# Mutating an antibody Fv against an archaeal DtxR family repressor

The surface this antibody covers runs from a helix to neighbouring strands and loops, where tyrosines lie among positively charged side chains. The target is an archaeal iron (metal) dependent repressor of the DtxR family. All structures and outcomes here come from computation, not measurement.

Target: MKTSEDREKYLESIDHFIREHGYARPLEIAEFLRVTPASVSQMLTKLSNDGLINYQKYRGMTISEKGMKVLENLNKKESSIYDLLKMVGCDEATAKEKACFFEHFIDDDLAEKFRNFTAKLKESKIDLPA

Starting design: VH: EVQLVESGGGLIQPGGSLRLSCVVSGFTVSSYWMSWIRQAPGKGLEWVSVIDLQGTTHYADSVKGRFTISRDSSQNTLYLQMNSLRAEDTAVYYCARIDLEEPAWGQGTLVTVSS VL: DIQMTQSPSPLSASVGDRVTITCQASQDINIFLNWYQQKPGKAPKLLIHDASNLQAGVPSRFSGSGSGTDFTFTISSLQPEDIATYYCQQDIAFPFTFGGGTKVEIK

Predicted starting complex, target first:
């Protein structure tokens, strides 16, 4: 669990809890991601060392400016994949689930291609099957 | 200057109740994790309880249901309400600010539970 | 609960000796292990957090190492002022349990 995908998932969970509660707790992150408290503590230290969060045990955590840029990019990727999935006929739940999954595996160039493709389809008014 | 001053210890009979106080200065009691740690005479340290930044509390199994940690930001004081006291609760009780860079401890207050 | 086992206890050594105290956790605690020093009649003092990180003002003769379940605390050259009881404590999971302590004495 030490790939860039893992770092991105942790960052998203931290953002989720901060927005929902005003804070993020390591134990809640562990339950949410279904990982051990030891794994969470190790990853939080790594994210802090990488400059993505400001974290010190017992003082809480915040997402850094660099971390927020990673989240912004992930949101853009998610939106591009979501739009594509909806256009090819996926229902709302499937589109959300799969977009959230795939965003960790596509690069910026591919996400931009998806955005451009869906924009052209909307402009052309092609009626796609459900 | 950071200070933590415990009070409220004393001699009490089994089954009795006491409330310990820890008046802190140099910081706000709600801005740090705060904890009680105890040490029976001639024995090692035993973690008792903690209250986190959000006011969530945790307890050692030996005191759950009998002890309650709380704080009052207006008086800058941490409390430990101890009910149904037992002989094995006899100890010096330390108040502590939990922080990896700026830990701080009081000097302790003695609780003796004896008939 | 995570049990913390310290050894040796007690420990006798001469001034200038290298002193080693070990601490074993009953389960994996990663690096989340603290070392405290307590002198008679005083409150405990945190010396090391996260297995190896010295507190500000702690002499460099003190060190810690380890991860997982096995941890070591070392005084490279024992001084008279180091006579104390040393405790390990895990802070990965509640309750934040302490080891039984190691009393270091001058022989």
């Amino acid at each position: 669990m030490k790939t860039s995908e893992d770092r991105e998932k942790y960052l998203e969970s931290i953002d989720h809890f901060i927005r929902e509660h005003g804070y993020a707790r390591p134990l809640e992150i562990a339950e949410f991601l279904r990982v051990t408290p030891a794994s969470v503590s190790q990853m939080l230290t790594k994210l802090s060392n990488d400059g993505l969060i400001n974290y010190q045990k017992y003082r809480g955590m915040t997402i850094s400016e660099k971390g927020m840029k990673v989240l912004e990019n992930l949101n853009k990727k998610e939106s591009s994949i979501y739009d594509l999935l909806k256009m090819v006929g996926c229902d709302e739940a499937t589109a959300k689930e799969k977009a959230c999954f795939f965003e960790h595996f596509i690069d910026d160039d591919l996400a931009e291609k998806f955005r451009n493709f869906t924009a052209k389809l909307k402009e052309s008014k092609i009626d796609l099957p459900a | 200057e950071v200070q933590l001053v415990e009070s409220g210890g004393g001699l009490i009979q089994p089954g009795g109740s006491l409330r310990l106080s820890c008046v802190v200065s140099g910081f706000t009691v709600s801005s740090y994790w705060m904890s009680w740690i105890r040490q029976a005479p001639g024995k090692g340290l035993e973690w008792v309880s903690v209250i986190d930044l959000q006011g969530t509390t945790h307890y050692a199994d030996s005191v759950k249901g009998r002890f309650t940690i709380s704080r009052d930001s207006s008086q800058n004081t941490l409390y430990l309400q101890m009910n149904s006291l037992r002989a094995e609760d006899t100890a010096v009780y330390y108040c502590a600010r939990i922080d990896l860079e700026e830990p701080a401890w009081g000097q302790g207050t003695l609780v003796t539970v004896s008939s | 609960d995570i049990q913390m086992t310290q050894s040796p206890s007690p420990l006798s050594a001469s001034v200038g000796d290298r002193v080693t105290i070990t601490c074993q956790a009953s389960q994996d605690i990663n690096i989340f292990l603290n070392w405290y020093q307590q002198k008679p009649g005083k409150a405990p003092k945190l010396l090391i957090h996260d297995a190896s990180n010295l507190q500000a003002g702690v002499p460099s003769r003190f060190s810690g190492s380890g991860s997982g379940t096995d941890f070591t605390f070392t005084i490279s050259s024992l001084q008279p002022e180091d006579i104390a009881t040393y405790y390990c404590q895990q802070d990965i999971a509640f309750p934040f349990t302490f080891g039984g302590g190691t009393k270091v004495e001058i022989k």

Numbering is sequential along each chain, and binder residues are marked VH or VL. At the start, both chains surround target Tyr58, while acidic side chains pair with target Arg25, Lys57 and Arg59. Each mutant is made from, and compared with, the best design so far.

## Mutant 1

Carrying VH Ile98 to Lys, the modelled complex appears far less stable. Isoleucine in this CDR-H3 position lies against target Tyr58; with lysine, no reliable binding arrangement emerges. A positive charge may be hard to accommodate in this nonpolar contact.

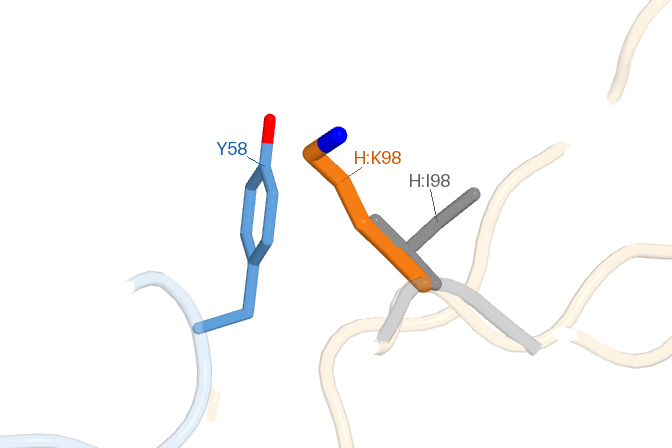
VH Ile98 to Lys is overlaid on the earlier pose near Tyr58, with the old side chain gray, the new one orange and target residues blue. Only one of the repeated predictions is pictured each time, with dashes for its possible hydrogen bonds; the discussion ignores those that don't recur across predictions.

## Mutant 2

Upon VH Ile98 to Tyr, the complex is predicted to form much less readily, and its geometry is uncertain. Tyrosine is uncharged but bulky, so room beside target Tyr58 may also be limited.

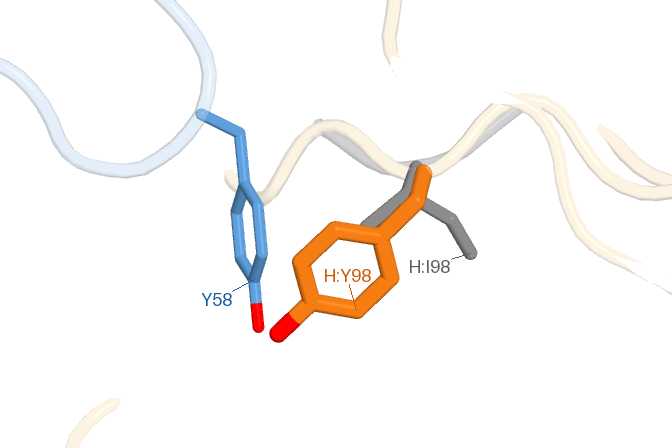
VH Ile98 to Tyr is overlaid on the earlier pose near target Tyr58.

## Mutant 3

With VH Leu53 to Tyr, VL Asp91 to Arg and VL Ile92 to Leu, predicted binding suffers badly, leaving no dependable pose. Originally, VH Leu53 touches target Arg59, and VL Ile92 covers target Pro37 and Ala38. VL Asp91 forms a salt bridge with target Lys57 and a hydrogen bond to Tyr58. Reversing its charge is a plausible cause, though not an isolated one.

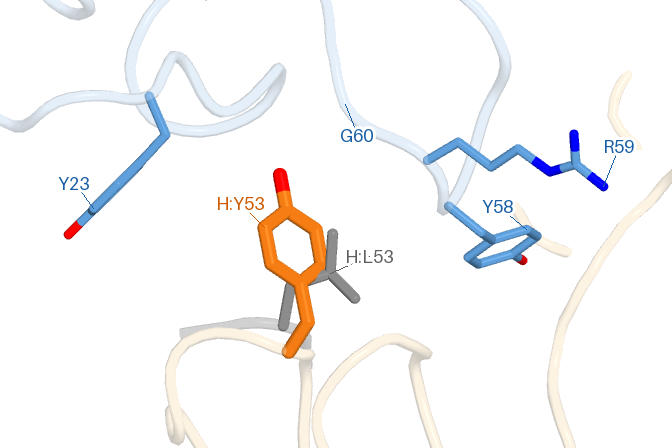
VH Leu53 to Tyr is overlaid on the earlier pose among target Tyr23, Tyr58 and Arg59.

## Mutant 4

Trying VH Asp99 to Arg, VH Leu100 to Ile and VL Asp91 to Asn, binding drops sharply in the model, which finds no convincing placement. The aspartates paired with target Arg59 and Lys57 respectively, and the leucine rested on Tyr58. Losing the acids probably hurts against so basic a surface.

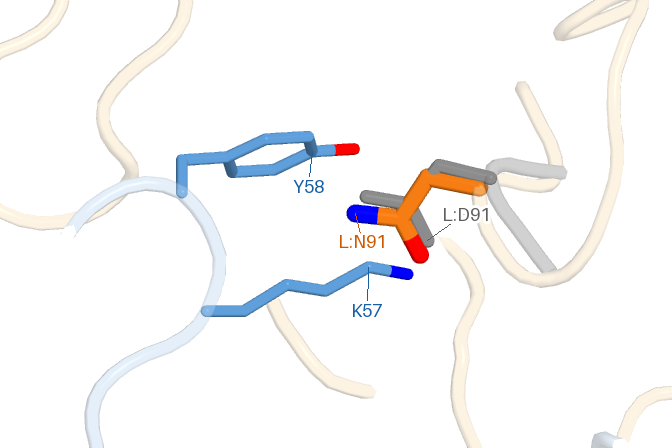
VL Asp91 to Asn is overlaid on the earlier pose beside target Lys57 and Tyr58.

## Mutant 5

Carrying VH Asp52 to Pro, VL Asn30 to Gly and VL Asp91 to Lys, the predicted complex appears far less stable and is poorly defined. The mutations remove, in order, the partner of target Arg25, a side chain touching Ala38 and the partner of Lys57. Like charges may repel at Lys57, and proline may distort CDR-H2.

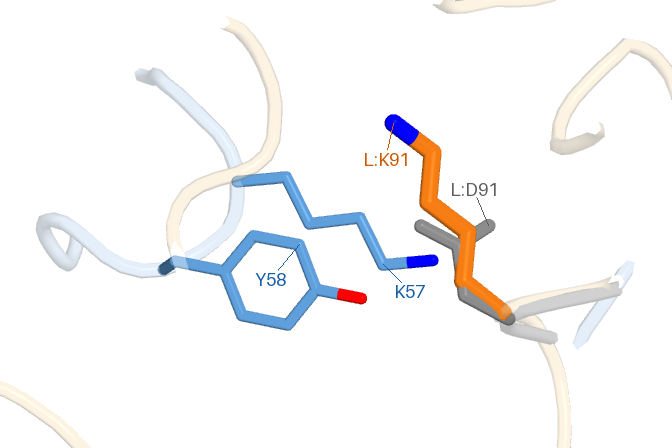
VL Asp91 to Lys is overlaid on the earlier pose beside target Lys57 and Tyr58.

## Mutant 6

Upon VH Ile98 to Val, the complex is expected to form about as readily. Valine keeps the contact with target Tyr58, suggesting that a compact, branched side chain suffices. The salt bridge from VH Asp52 to target Arg25 disappears without evident cost. The starting design stays.

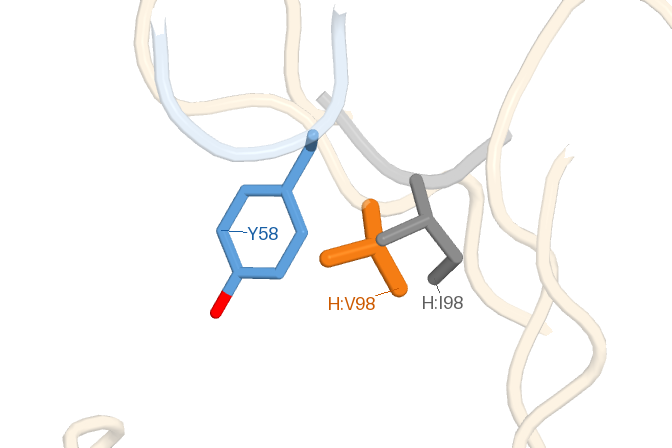
VH Ile98 to Val is shown with target Tyr58.

## Mutant 7

With VH Leu53 to Met, VH Ile98 to Gly and VH Asp99 to Tyr, computed binding suffers heavily, and no trustworthy structure results. Glycine leaves no side chain for target Tyr58, while both other mutations alter partners of Arg59, removing a negative charge. Any of these could contribute.

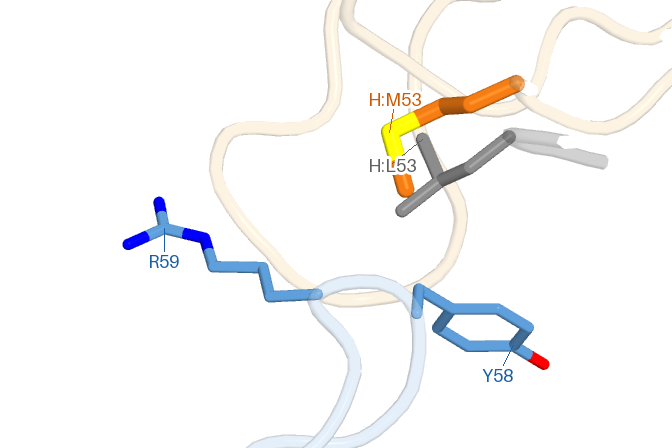
VH Leu53 to Met is overlaid on the earlier pose near target Tyr58 and Arg59.

## Mutant 8

Trying VH Leu53 to Met, VH Thr56 to Leu and VH Leu100 to Arg, predicted binding drops steeply, with the pose unresolved. Leucine cannot replace threonine's hydrogen bond to target Arg25, and arginine brings positive charge to the Tyr58 contact, between Lys57 and Arg59. Methionine's effect beside Arg59 cannot be separated out.

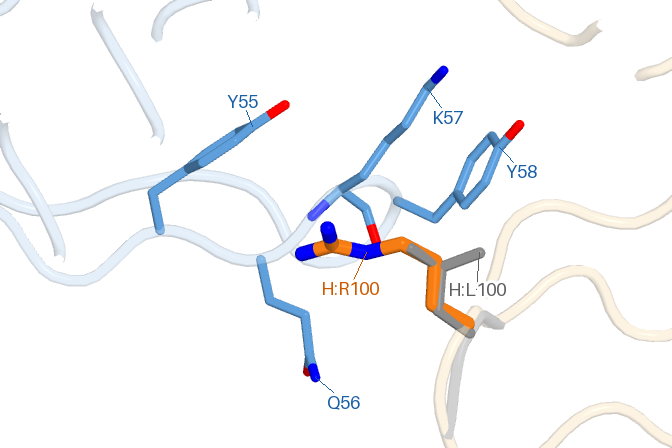
VH Leu100 to Arg is overlaid on the earlier pose near target Gln56, Lys57 and Tyr58.

## Mutant 9

Carrying VH Ile98 to Phe, the modelled complex appears less stable, and its arrangement is doubtful. The setback is smaller than with tyrosine or lysine. Since valine is tolerated, the space beside target Tyr58 seems to prefer small aliphatic groups to rings or charges.

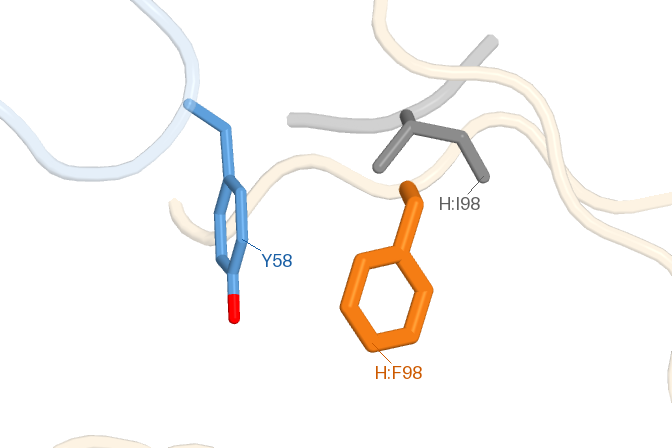
VH Ile98 to Phe is shown with target Tyr58.

## Mutant 10

Upon VH Trp33 to Ile, VH Gln54 to Ile and VH Glu102 to Trp, the complex is predicted to form far less readily, without a credible pose. The original residues meet target Tyr58, Tyr23 and Arg59 respectively. Giving up a broad ring and a salt bridge together may explain the decline.

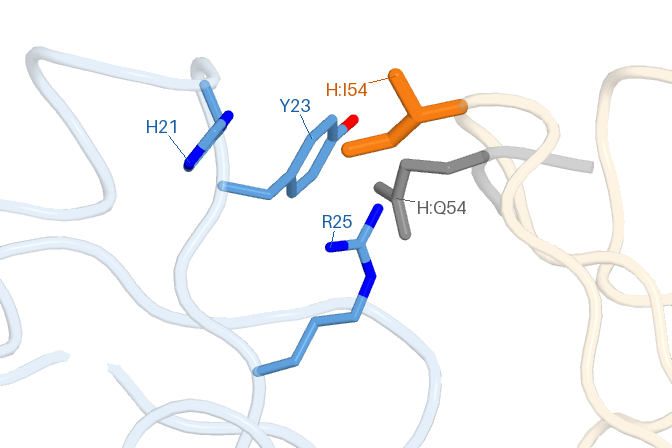
VH Gln54 to Ile is shown with target His21, Tyr23 and Arg25.

## Mutant 11

With VH Leu53 to Tyr, VH Glu102 to Gln and VL Phe96 to Ile, predicted binding suffers greatly, and the Fv's placement is uncertain. The VH mutations add bulk and remove charge beside target Arg59; the VL mutation takes a ring away from Tyr58. Their individual costs are unknown.

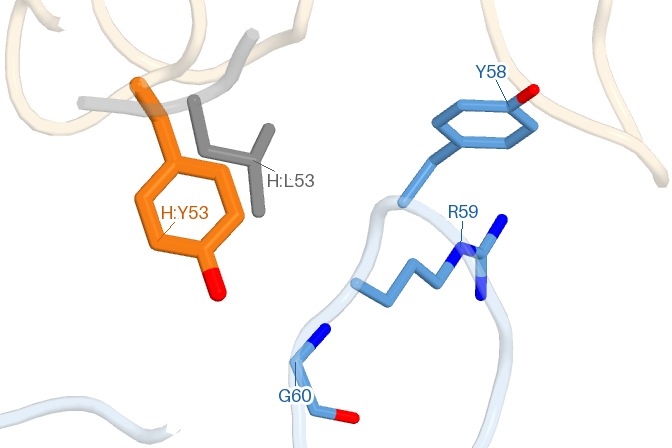
VH Leu53 to Tyr is shown with target Tyr58, Arg59 and Gly60.

## Mutant 12

Trying VL Asn30 to Phe, binding rises in the model. Asparagine in CDR-L1 reaches only target Ala38, whereas phenylalanine spreads along the helix over Ala38, Ser41, Gln42 and Thr45. VL Asp28 also comes against target Ala38, and VL Phe32 against Lys57. The flat ring probably buries helix surface that was left open. This becomes the best design so far.

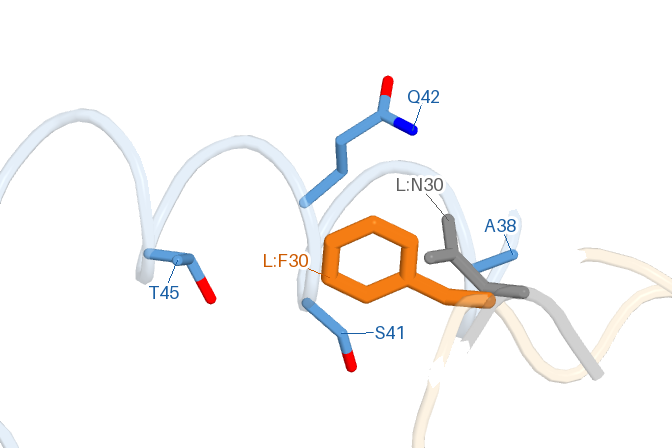
VL Asn30 to Phe is shown with target Ala38, Ser41, Gln42 and Thr45.

## Mutant 13

Carrying VL Ile92 to Val, the predicted complex appears about as stable. Either side chain covers target Pro37 and Ala38. Neighbouring VL residues gain contacts with target Pro37 and Gln42 but lose others with Ala38, Ser41 and Lys57, apparently an even trade. Isoleucine stays.

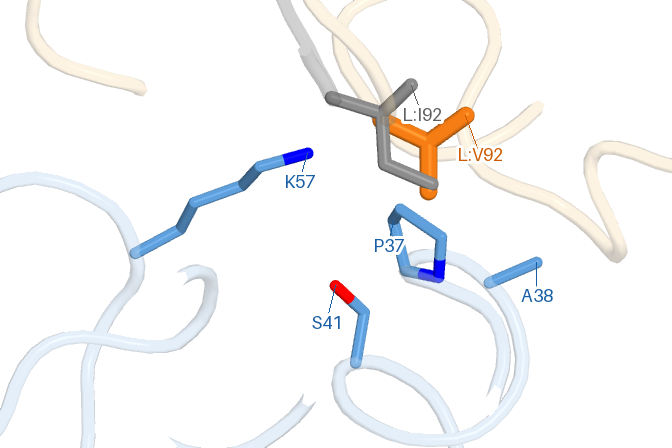
VL Ile92 to Val is shown with target Pro37, Ala38, Ser41 and Lys57.

## Mutant 14

Upon VL Phe30 to Leu, the complex is expected to form less readily. Of the ring's helix contacts, leucine retains only target Gln42. VL Asp28 leaves target Ala38, and the salt bridges from VH Asp52 to target Arg25 and VH Glu101 to Arg59 lapse. Hydrophobicity alone seems insufficient here, and phenylalanine stays.

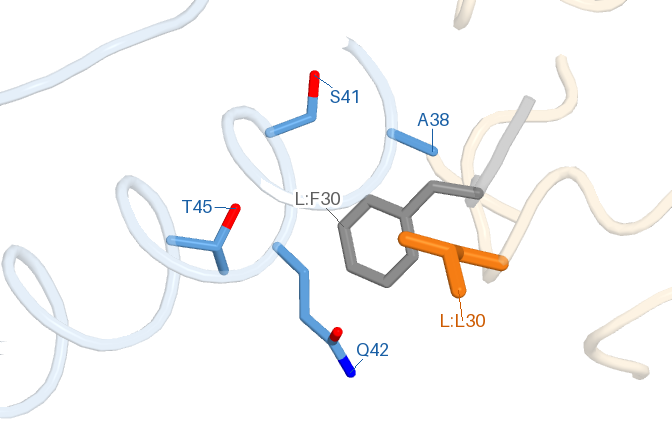
VL Phe30 to Leu is shown with target Ala38, Ser41, Gln42 and Thr45.

## Mutant 15

With VH His58 to Asn, VH Ile98 to Val and VL Phe32 to Asp, predicted binding improves. Where VL Phe32 simply leaned on target Ser41 and Lys57, aspartate hydrogen-bonds to the serine and forms a salt bridge with the lysine. VH Leu100 also reaches target Lys57.

VH position 58 has no persistent target contact before or after, and VH Val98, neutral on its own earlier, still touches target Tyr58. Aspartate is thus the likeliest contributor, although it is not tested alone. All three mutations enter the best design so far.

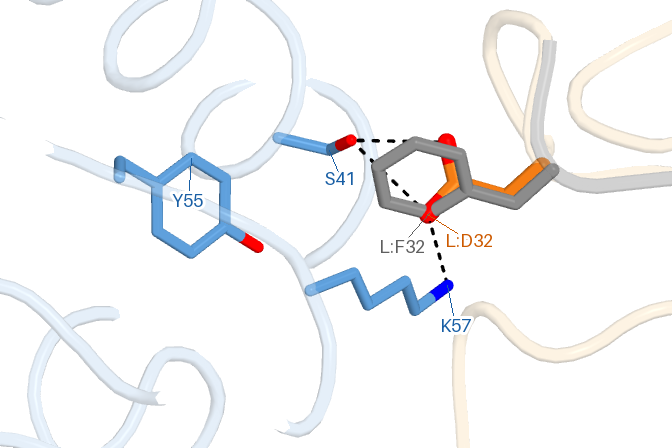
VL Phe32 to Asp is shown with target Ser41, Tyr55 and Lys57.

## Mutant 16

Trying VL Phe30 to Leu on this new background, modelled binding drops sharply. Leucine keeps target Ala38 and Gln42 but misses Ser41, and VL Asp28 again loses target Ala38. The ring's breadth seems to matter, though these modest changes do not fully explain so large a fall.

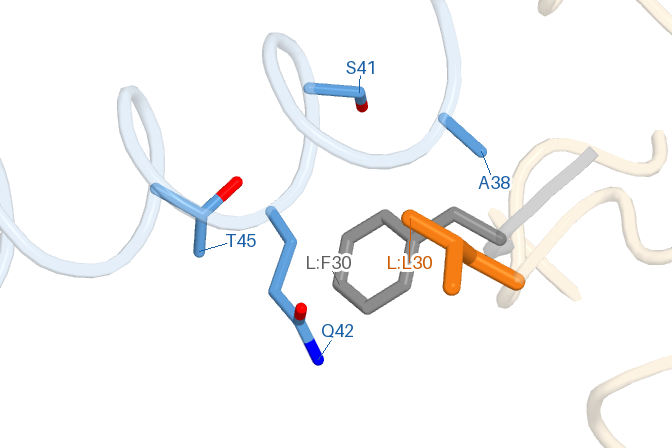
VL Phe30 to Leu is shown with target Ala38, Ser41, Gln42 and Thr45.

## Mutant 17

Carrying VH Leu53 to Ile, VH Thr56 to Ser and VL Asp32 to Tyr, the computed complex appears less stable. Isoleucine leaves target Arg59 and only grazes Tyr58; serine loses the hydrogen bond to Arg25 and scarcely reaches it. Tyrosine trades the polar bonds to target Ser41 and Lys57 for plain packing, and VH Leu100 loses Lys57. Each loss could matter, and the mutations are discarded.

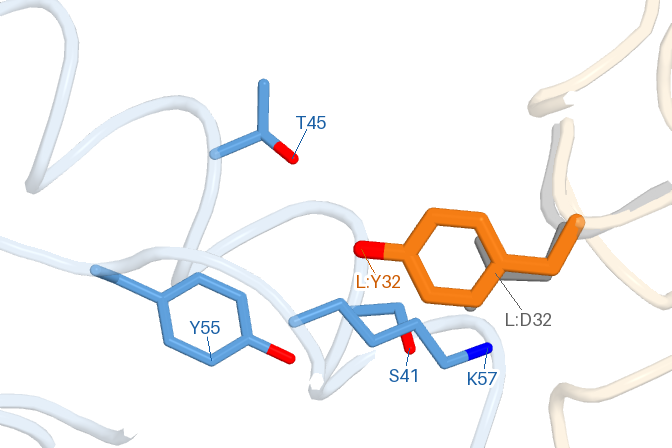
VL Asp32 to Tyr is shown with target Ser41, Thr45, Tyr55 and Lys57.

## The final design

Mutant 15 is the best overall, combining VH His58 to Asn, VH Ile98 to Val, VL Asn30 to Phe and VL Phe32 to Asp. It is predicted to bind far better than the start, through a confidently modelled interface.

Final design: VH: EVQLVESGGGLIQPGGSLRLSCVVSGFTVSSYWMSWIRQAPGKGLEWVSVIDLQGTTNYADSVKGRFTISRDSSQNTLYLQMNSLRAEDTAVYYCARVDLEEPAWGQGTLVTVSS VL: DIQMTQSPSPLSASVGDRVTITCQASQDIFIDLNWYQQKPGKAPKLLIHDASNLQAGVPSRFSGSGSGTDFTFTISSLQPEDIATYYCQQDIAFPFTFGGGTKVEIK

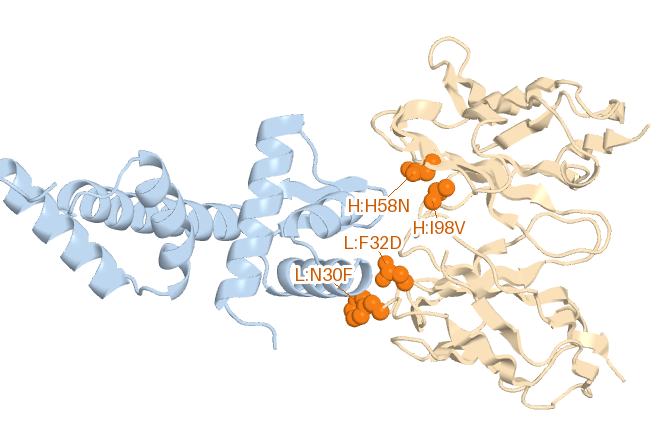
The whole final complex shows the target in pale blue, the binder in pale orange and side chains that differ from the start as orange spheres.

## What this target wants

The predictions favor a nonpolar enclosure for target Tyr58, built from VH Trp33, VH Leu100, VL Phe96 and a compact valine or isoleucine at VH position 98. On the target helix, they favor phenylalanine at VL position 30 and accept isoleucine or valine at VL position 92.

Around these, the favored design matches positive charges with acids. VL Asp32 and Asp91 engage target Lys57; VH Asp99, Glu101 and Glu102 engage target Arg59; and VH Asp52, helped by a hydrogen bond from VH Thr56, engages target Arg25. Evidence for these pairings comes from modelled contacts and combined mutations, so their individual worth is uncertain.

The predictions argue against lysine or aromatic rings at VH position 98, against leucine in place of VL Phe30 and, more tentatively, against removing acids or adding positive charge near the target's basic residues.